# A nanobody against a DUF1904 protein

A histidine sits among acidic neighbours on a helix of the target, a DUF1904 domain-containing protein from Williamsoniiplasma. The binder was a nanobody with three variable loops, CDR1, CDR2 and CDR3. Structures were computed, and every verdict on binding came from a predicted interface rather than a measurement.

Target sequence, possibly one domain of the protein: MPTITISGIERKRMEDLYQEIDHISEMVNVHPTKLIFLFANDEVFSIEKTIYIQVEWKQRTDKEEIFAKYLKEFFKDDGDTVSVFFTDVNDKLFVNGRRMK

Starting nanobody: QVQLVESGGGLVQAGGSLRLSCAASGSIISGNTVGWYRQAPGKQREVVATSFRRGSKFYADSVKGRFTISRDNDKNTVDLQMNNLKPEDTADYYCRAGVNVGGGRSQGYWGQGTQVTVSS

Predicted structure:
Amino acid sequence: MPTITISGIERKRMEDLYQEIDHISEMVNVHPTKLIFLFANDEVFSIEKTIYIQVEWKQRTDKEEIFAKYLKEFFKDDGDTVSVFFTDVNDKLFVNGRRMK
Amino acid sequence: QVQLVESGGGLVQAGGSLRLSCAASGSIISGNTVGWYRQAPGKQREVVATSFRRGSKFYADSVKGRFTISRDNDKNTVDLQMNNLKPEDTADYYCRAGVNVGGGRSQGYWGQGTQVTVSS
């Protein structure tokens, strides 16, 4: 269940990105119901105005570059830099008390 | 109800050009993100180009500099100009629109596809 956390954007821009969920689903080969977007509702302090994105998913090495480039193009006018960090998750996710595979 | 129809596919020699067109029923192109995808035999479908509703564009690295996506909201069309075509561009090409259906969700609509074959 991929989770995308975004810092350094306005809420409206997260809402705009969420409207692209079906396009993102096709790009990364993940059913839309498995994608979770977290609006961090904070500010990023950095010399360059940075949009910071953390993607937590089971490893999808073949999708990392295209998704990072998609996010860069989507947010290119929202900041100076779009940083995307991918983290591989383990099998310790539980949903409603049940371990997910 | 919502219908997308691709056209412009065909057989072309390597180095040649084709222009694909996606025509939509209603005003579905205006205000929505529209993309072109392709699927070669035995391969997963991949995004080729995206025209975002705010006007920015995305291109896959394999086509950047050679393909150009453009939209005409008045004609309710989205075109893909494909230049300097290569045999690896051979695929079925599909137009897709994401249309908001409320609740923070969008519904994807696909065209039937148009075949592009690039011969060496």
């Amino acid at each position: 269940m991929p989770t995308i956390t975004i810092s350094g954007i306005e809420r409206k821009r997260m809402e705009d990105l969420y409207q692209e969920i079906d396009h993102i689903s096709e790009m990364v080969n993940v059913h839309p119901t498995k994608l979770i977007f977290l609006f961090a509702n904070d500010e990023v302090f950095s010399i360059e105005k940075t949009i910071y994105i953390q993607v937590e998913w089971k490893q999808r090495t073949d999708k990392e570059e295209i998704f990072a480039k998609y996010l860069k193009e989507f947010f290119k006018d929202d900041g100076d830099t779009v940083s995307v960090f991918f983290t591989d998750v383990n099998d310790k996710l539980f949903v409603n008390g049940r371990r997910m595979k | 109800q919502v219908q997308l129809v691709e056209s412009g596919g065909g057989l072309v020699q390597a180095g040649g050009s084709l222009r694909l067109s996606c025509a939509a029923s209603g005003s579905i192109i205006s205000g929505n993100t529209v993309g072109w995808y392709r699927q070669a035999p035995g391969k997963q479908r991949e995004v080729v180009a995206t025209s975002f509703r705010r006007g920015s564009k995305f291109y896959a690295d394999s086509v950047k500099g050679r393909f150009t996506i453009s939209r005409d909201n008045d004609k309710n069309t989205v075109d893909l100009q494909m230049n300097n075509l290569k045999p690896e561009d051979t695929a079925d090409y599909y137009c897709r629109a994401g249309v908001n259906v409320g609740g923070g969700r969008s519904q994807g609509y696909w065209g039937q596809g148009t075949q592009v074959t690039v011969s060496s």

Both chains are numbered sequentially, without an antibody numbering scheme. Each variant carried one substitution and was compared with the baseline, the best design up to that point. The first baseline was the starting nanobody, which could not be placed on the target with confidence.

## CDR3 and CDR1 along the histidine's helix

Leucine in place of Gly104, in the binder's CDR3, was predicted to improve binding. A credible pose emerged, with the leucine resting against target Glu15 and Tyr18. Glycine has no side chain to bury, so covering the tyrosine ring and the glutamate's carbon stem plausibly gave the loop a foothold. This variant became the baseline.

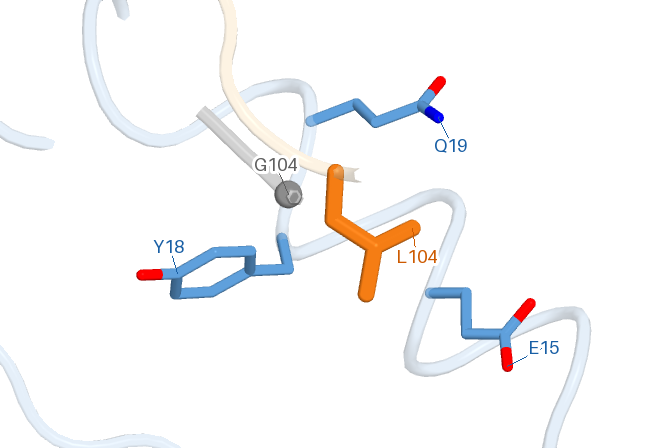
Leucine in place of Gly104 near Glu15, Tyr18 and Gln19, with the old side chain gray, the new one orange and target residues blue. The close-ups each come from a single predicted structure, whose polar contacts are dashed; a bond that most other predictions lack is treated as absent in the text.

Lysine in place of Thr33, in CDR1, scored far below the baseline. The threonine had nestled against target Glu20 and His23, hydrogen bonding to the glutamate and, through its backbone, to the histidine. With lysine, no reliable pose remained. A positive charge might seem suited to Glu20, but the long chain probably did not fit, and threonine stayed.

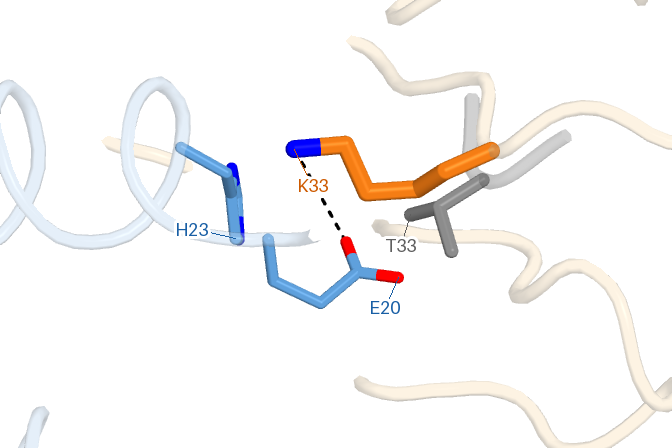
Lysine in place of Thr33, with target Glu20 and His23.

Threonine in place of Gly98, in CDR3, left the modelled interaction about as strong as before. The glycine had only grazed target His23, whereas threonine hydrogen bonded to it. Meanwhile, binder Arg96 lost contact with target Glu26, and binder Ser106 lost its hydrogen bond to Asp22. Gain and losses may have cancelled, and the substitution was not kept.

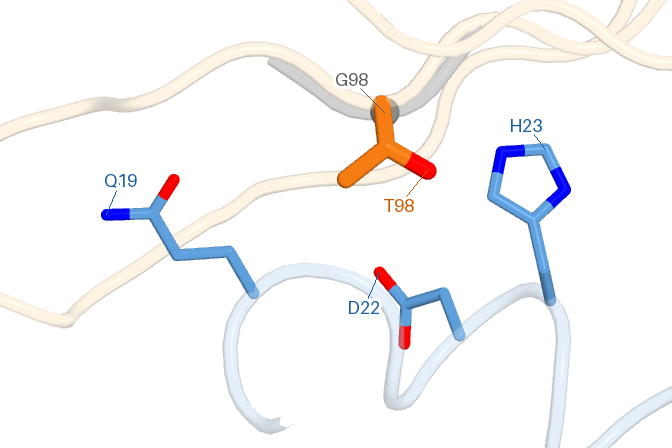
Threonine in place of Gly98, with target Gln19, Asp22 and His23.

Glutamate in place of CDR3's Gly108 also scored level with the baseline. A backbone hydrogen bond to target Asp22 gave way to side-chain contact that brought two negative charges close together. Possibly in compensation, the backbones of binder Gly103 and Leu104 bonded to target Gln19, and binder Arg105 met Ile21. Binder Thr33 lost its backbone bond to His23, however, and Val47 left target Met27 and Ile66. Glycine was retained.

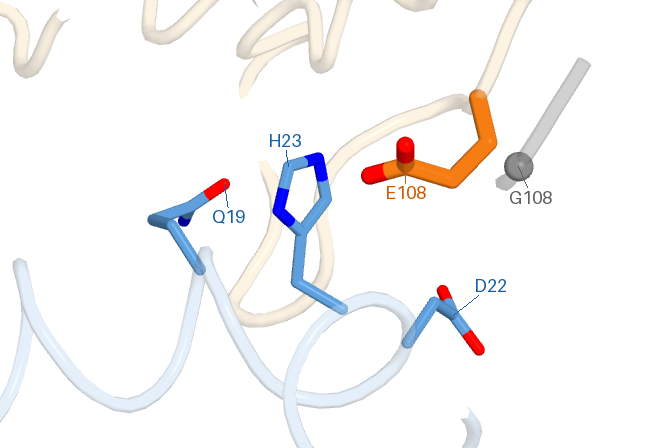
Glutamate in place of Gly108, with target Gln19, Asp22 and His23.

Glutamine in place of Gly98 was strongly disfavored by the calculation and was discarded. Where glycine had brushed target His23, there was now no dependable pose to inspect. Since threonine had been tolerated, the site could hold a side chain. Glutamine's longer reach and polar tip may have left it without suitable hydrogen-bond partners.

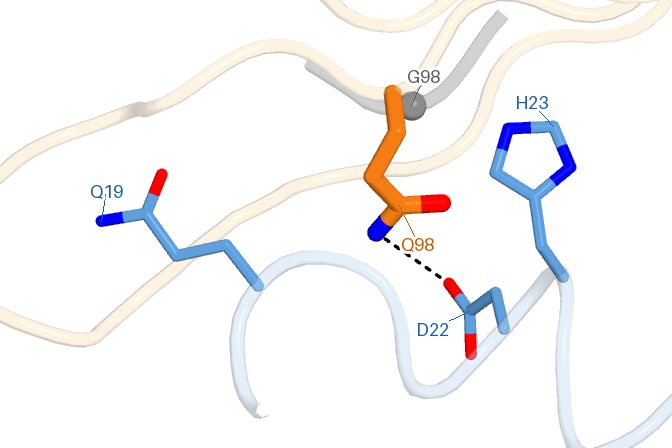
Glutamine in place of Gly98, with target Gln19, Asp22 and His23.

## The aromatic patch and the surroundings of His23

Valine in place of Phe52, in CDR2, was predicted to impair binding severely. The phenylalanine had lain against Tyr70, Glu73 and Phe74 on a second target helix, and the variant could not be positioned convincingly. Valine is nonpolar too, but short and branched next to the backbone, so it probably could not reach this aromatic patch. Phenylalanine stayed.

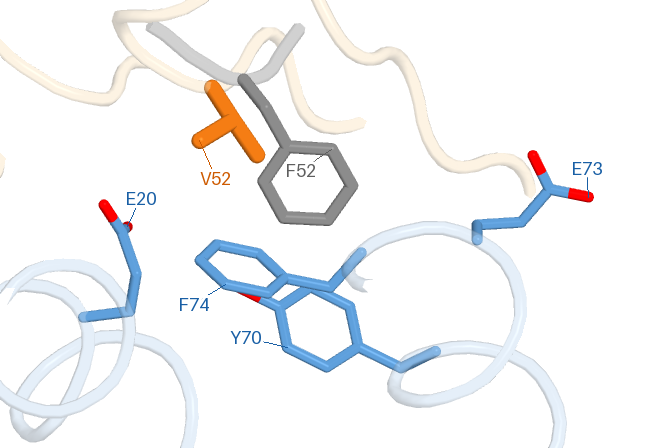
Valine in place of Phe52, with target Glu20, Tyr70, Glu73 and Phe74.

Threonine in place of Val34, in CDR1, made no appreciable difference to the prediction and was not adopted. Both residues made only glancing contact with target His23. They are nearly the same shape, and the added hydroxyl found no partner on the target.

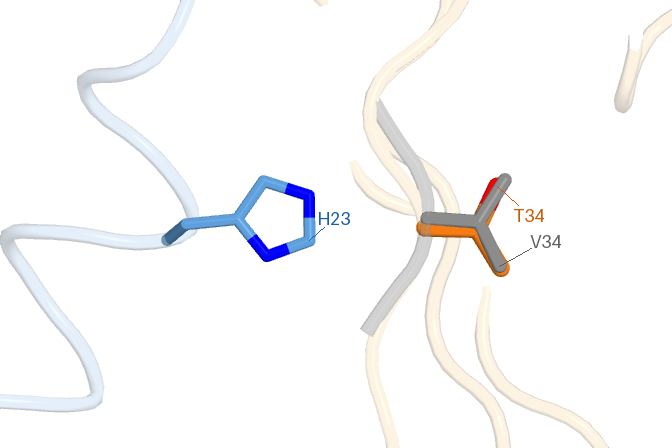
Threonine in place of Val34, with target His23.

With leucine in place of Gly98, the modelled interaction got stronger. Leucine settled against target Glu20 and His23, where glycine had offered almost nothing. Binder Tyr37 gained contact with His23, Phe52 reached Glu20, and Asn100 hydrogen bonded to target Gln19. The backbone bond from binder Thr33 to His23 was lost, as were contacts from Thr50 to target Tyr70 and from Arg96 to Glu26.

Set beside threonine and glutamine, leucine suggested that this space rewarded nonpolar bulk, despite its polar surroundings. A histidine ring and a glutamate's stem both offer surface that a hydrocarbon can cover. Leu98 joined Leu104 in the baseline.

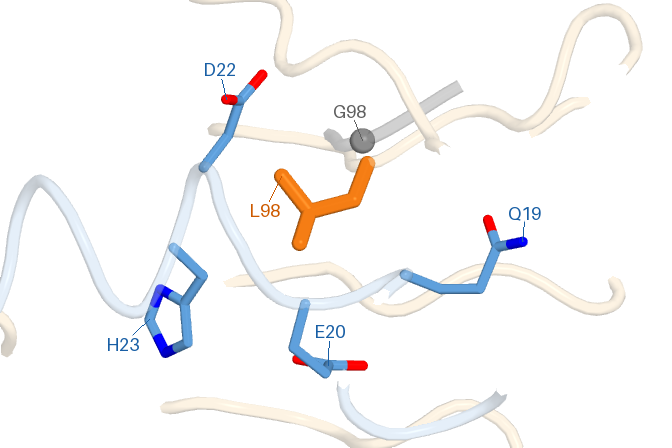
Leucine in place of Gly98, with target Gln19, Glu20, Asp22 and His23.

Isoleucine in place of Phe58, in CDR2, was expected to reduce affinity sharply and was rejected. The ring had spread across target Ile66, Lys69, Tyr70 and Glu73, and without it the pose became uncertain. Hydrophobicity alone seemed insufficient, perhaps because a branched chain could not cover the helix as a broad, flat ring did.

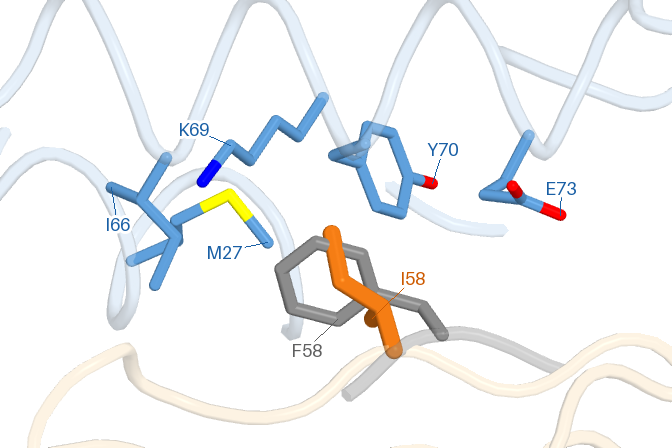
Isoleucine in place of Phe58, with target Met27, Ile66, Lys69, Tyr70 and Glu73.

## The loops around Gln19, Glu20 and Asp22

Glycine in place of Arg105, in CDR3, scored far below the baseline. Arginine had leaned on target Ile21 and formed a salt bridge with Asp22, while the variant yielded no trustworthy pose. Losing those contacts may have mattered, but glycine also frees the backbone and could have loosened the loop carrying Leu104. Arginine was kept.

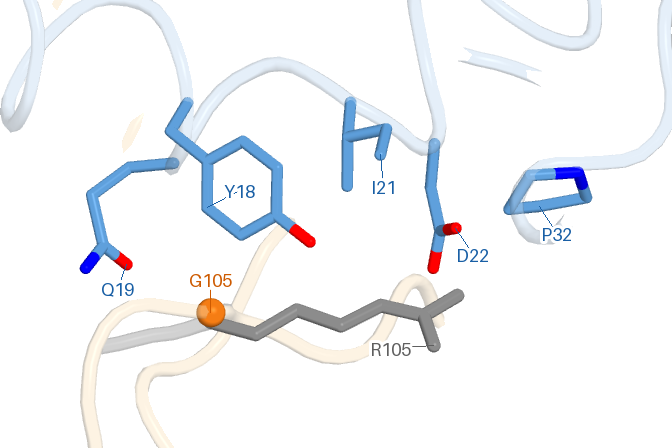
Glycine in place of Arg105, with target Tyr18, Gln19, Ile21, Asp22 and Pro32.

Aspartate in place of Thr33 was heavily disfavored as well, and was dropped. Threonine had touched and hydrogen bonded to target Glu20, but with aspartate the complex could not be modelled confidently. Aspartate would normally be unable to donate that bond and would repel the glutamate. Together with lysine, it suggested a position that needed something compact and uncharged.

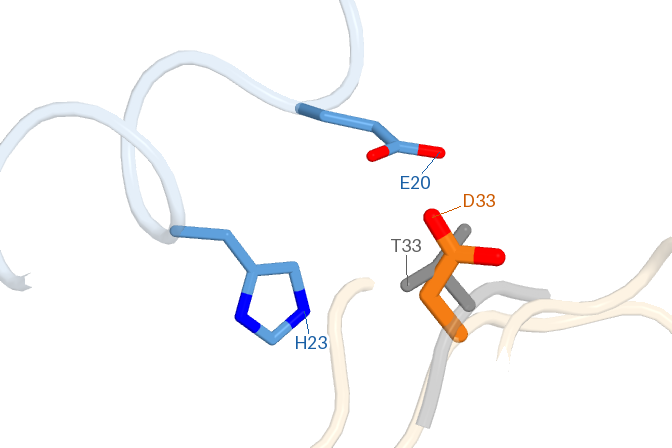
Aspartate in place of Thr33, with target Glu20 and His23.

Valine in place of Ile28, in CDR1, left predicted binding essentially unchanged. Neither residue made lasting contact with the target, so removing one methyl group had little to act on. The baseline kept isoleucine.

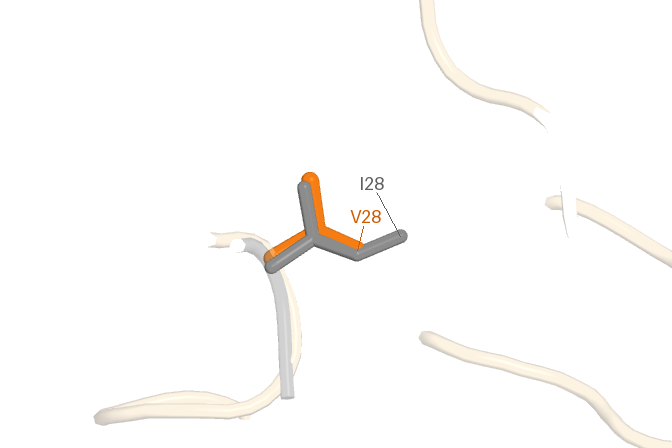
Valine in place of Ile28, with no target residue close enough to be drawn.

Asparagine in place of Ser106, in CDR3, weakened the modelled interaction and was not kept. Serine had hydrogen bonded to target Gln19 through both side chain and backbone. Asparagine still touched Gln19 but bonded only backbone to backbone. Binder Asn100 also lost its bond to Gln19, and Gly108 its backbone bond to target Asp22, suggesting that the larger residue disturbed a closely fitted polar network.

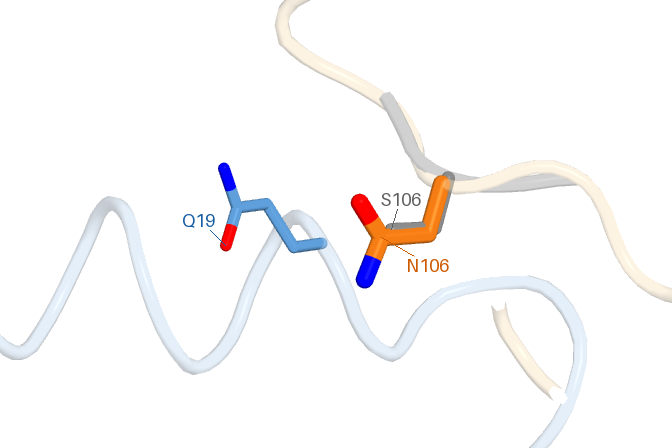
Asparagine in place of Ser106, with target Gln19.

Leucine in place of Phe52 scored about the same as the baseline, which stood. Phenylalanine had by then been touching target Glu20, Tyr70, Glu73 and Phe74, of which leucine retained only Phe74. Binder Ser56 gained contact with Glu73, while Tyr37 lost its packing against His23. The contacts did not fully explain this tolerance. Leucine reaches farther than valine, so touching Phe74 may have been enough, although the two were tried on different baselines.

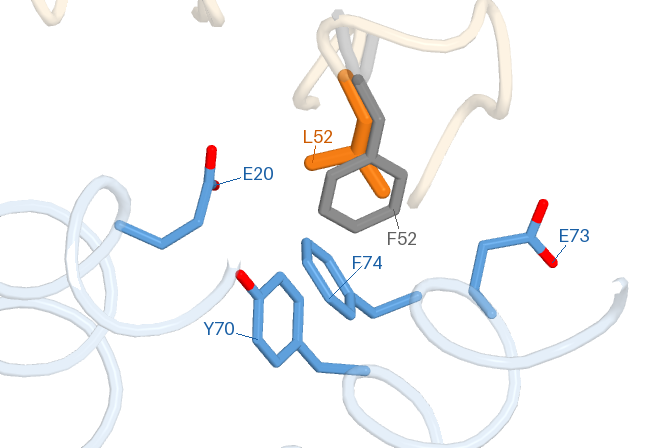
Leucine in place of Phe52, with target Glu20, Tyr70, Glu73 and Phe74.

Serine in place of Thr33 was predicted to improve binding greatly. Threonine had pressed against target Glu20 and hydrogen bonded to it, whereas serine bonded to both Glu20 and His23. Binder Leu98 also gained contact with target Asp22, though Val47 lost Met27. Removing the methyl group probably let the hydroxyl settle between its partners, consistent with a tight site that had accepted neither lysine nor aspartate. Ser33 was carried into the baseline.

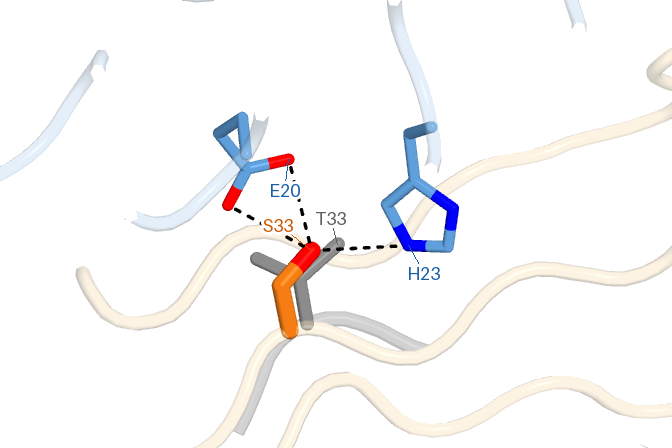
Serine in place of Thr33, with target Glu20 and His23.

## CDR2 and the margins of the site

Aspartate in place of Thr50, in CDR2, was expected to reduce affinity substantially. In this baseline threonine lay against target Tyr70, but aspartate instead touched and hydrogen bonded to His23. The histidine lost its hydrogen bonds with binder Ser33 and Tyr37 and its contact with Arg96, while binder Arg53 gained a bond to target Gln19. The new carboxylate appeared to have displaced better partners of His23, and burying its charge may have added to the cost. Threonine stayed.

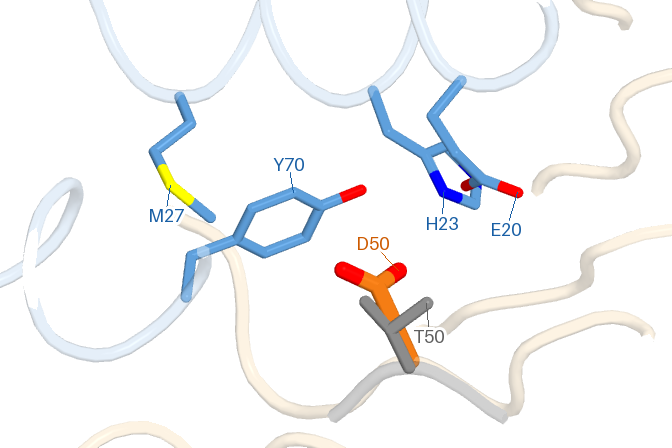
Aspartate in place of Thr50, with target Glu20, His23, Met27 and Tyr70.

With histidine in place of Phe58, the modelled interaction became much weaker, and the variant was set aside. Histidine kept the contacts with target Ile66, Lys69, Tyr70 and Glu73 but missed Met27, which binder Val47 picked up. Binder Gly103 and Ser106 gained hydrogen bonds to target Gln19, while Asn100 lost its own and Arg96 left His23. These modest shifts hardly accounted for so large a drop. Taken with isoleucine, the result suggested a need for a ring that was both broad and nonpolar.

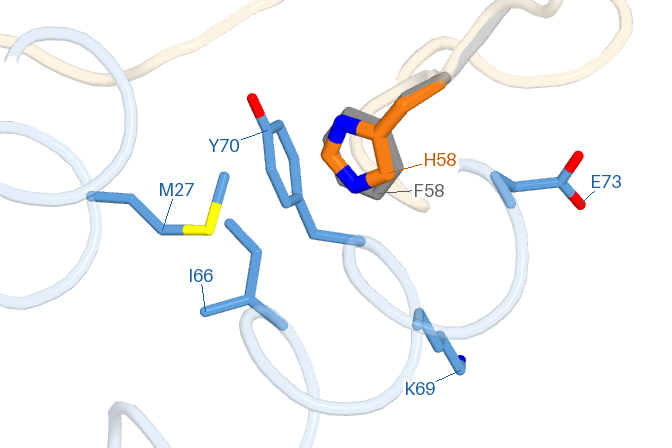
Histidine in place of Phe58, with target Met27, Ile66, Lys69, Tyr70 and Glu73.

Asparagine in place of Arg105 was neither favored nor disfavored, and was not adopted. In this baseline arginine had no salt bridge and merely skimmed target Gln19. Asparagine similarly skimmed Tyr18, and binder Leu104 lost its backbone bond to Gln19. The positive charge thus seemed dispensable by this stage. Glycine's earlier penalty could have reflected loop flexibility or the different contacts of that baseline.

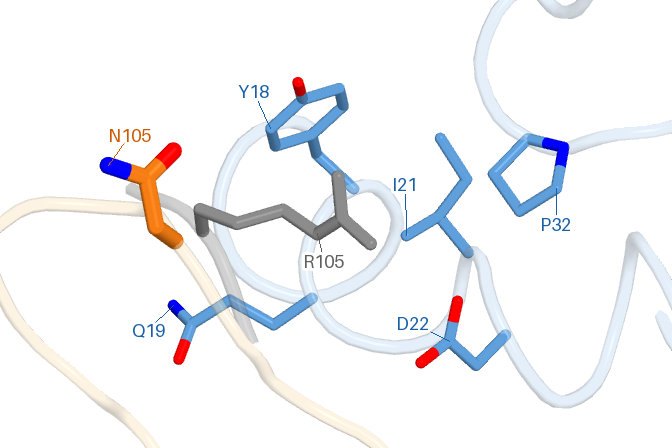
Asparagine in place of Arg105, with target Tyr18, Gln19, Ile21, Asp22 and Pro32.

Histidine in place of Arg53, in CDR2, scored on a par with the baseline, so arginine remained. Arginine had formed a salt bridge with target Asp16 while sitting near the like charge of Lys12. Histidine simply rested against Asp16. Giving up an attraction and a repulsion together may have left little net change.

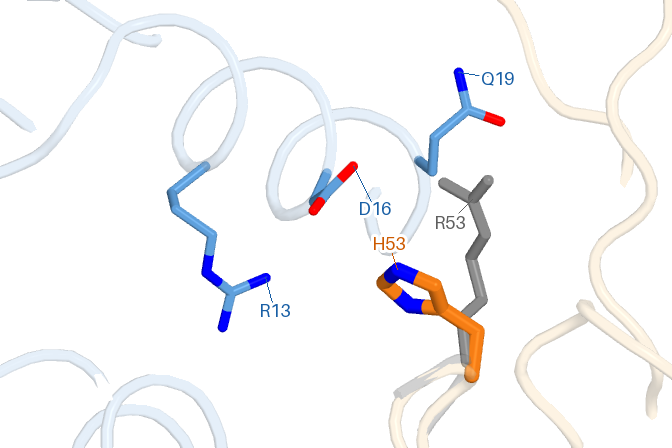
Histidine in place of Arg53, with target Arg13, Asp16 and Gln19.

## The interface as a whole

The best design combined serine in place of Thr33 with leucines in place of Gly98 and Gly104. It scored far above the starting nanobody, and its interface was predicted with confidence.

Final nanobody: QVQLVESGGGLVQAGGSLRLSCAASGSIISGNSVGWYRQAPGKQREVVATSFRRGSKFYADSVKGRFTISRDNDKNTVDLQMNNLKPEDTADYYCRALVNVGGLRSQGYWGQGTQVTVSS

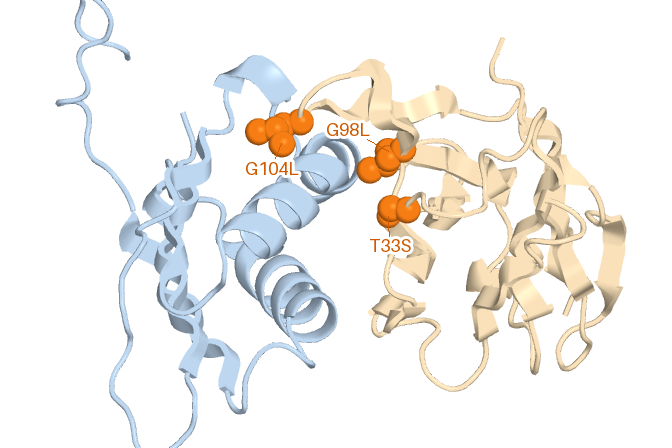
The whole final complex, with the target pale blue, the binder pale orange and the side chains that differ from the start as orange spheres.

Along the target's His23 helix, the predictions favor a close fit of small polar groups and nonpolar cover. They favor a small hydroxyl at binder position 33 to link Glu20 and His23, leucine at 98 against Glu20, Asp22 and His23, and leucine at 104 against Glu15 and Tyr18. At 106, they prefer serine to asparagine beside target Gln19.

On the second helix, they favor phenylalanine at binder position 58, spanning Ile66 to Glu73 and reaching across to Met27. Position 52 suits a nonpolar side chain long enough to meet Phe74, and position 50 suits threonine against Tyr70. The model also holds salt bridges from binder Arg45, Arg54 and Asp61 to target Glu26, Asp16 and Lys69, respectively, though their value was not tested.

The predictions argue against a charge at binder position 33, aspartate at 50, valine at 52, isoleucine or histidine at 58, glutamine at 98 and glycine at 105. Above all, they favor complementing target His23 without crowding out the partners it already has.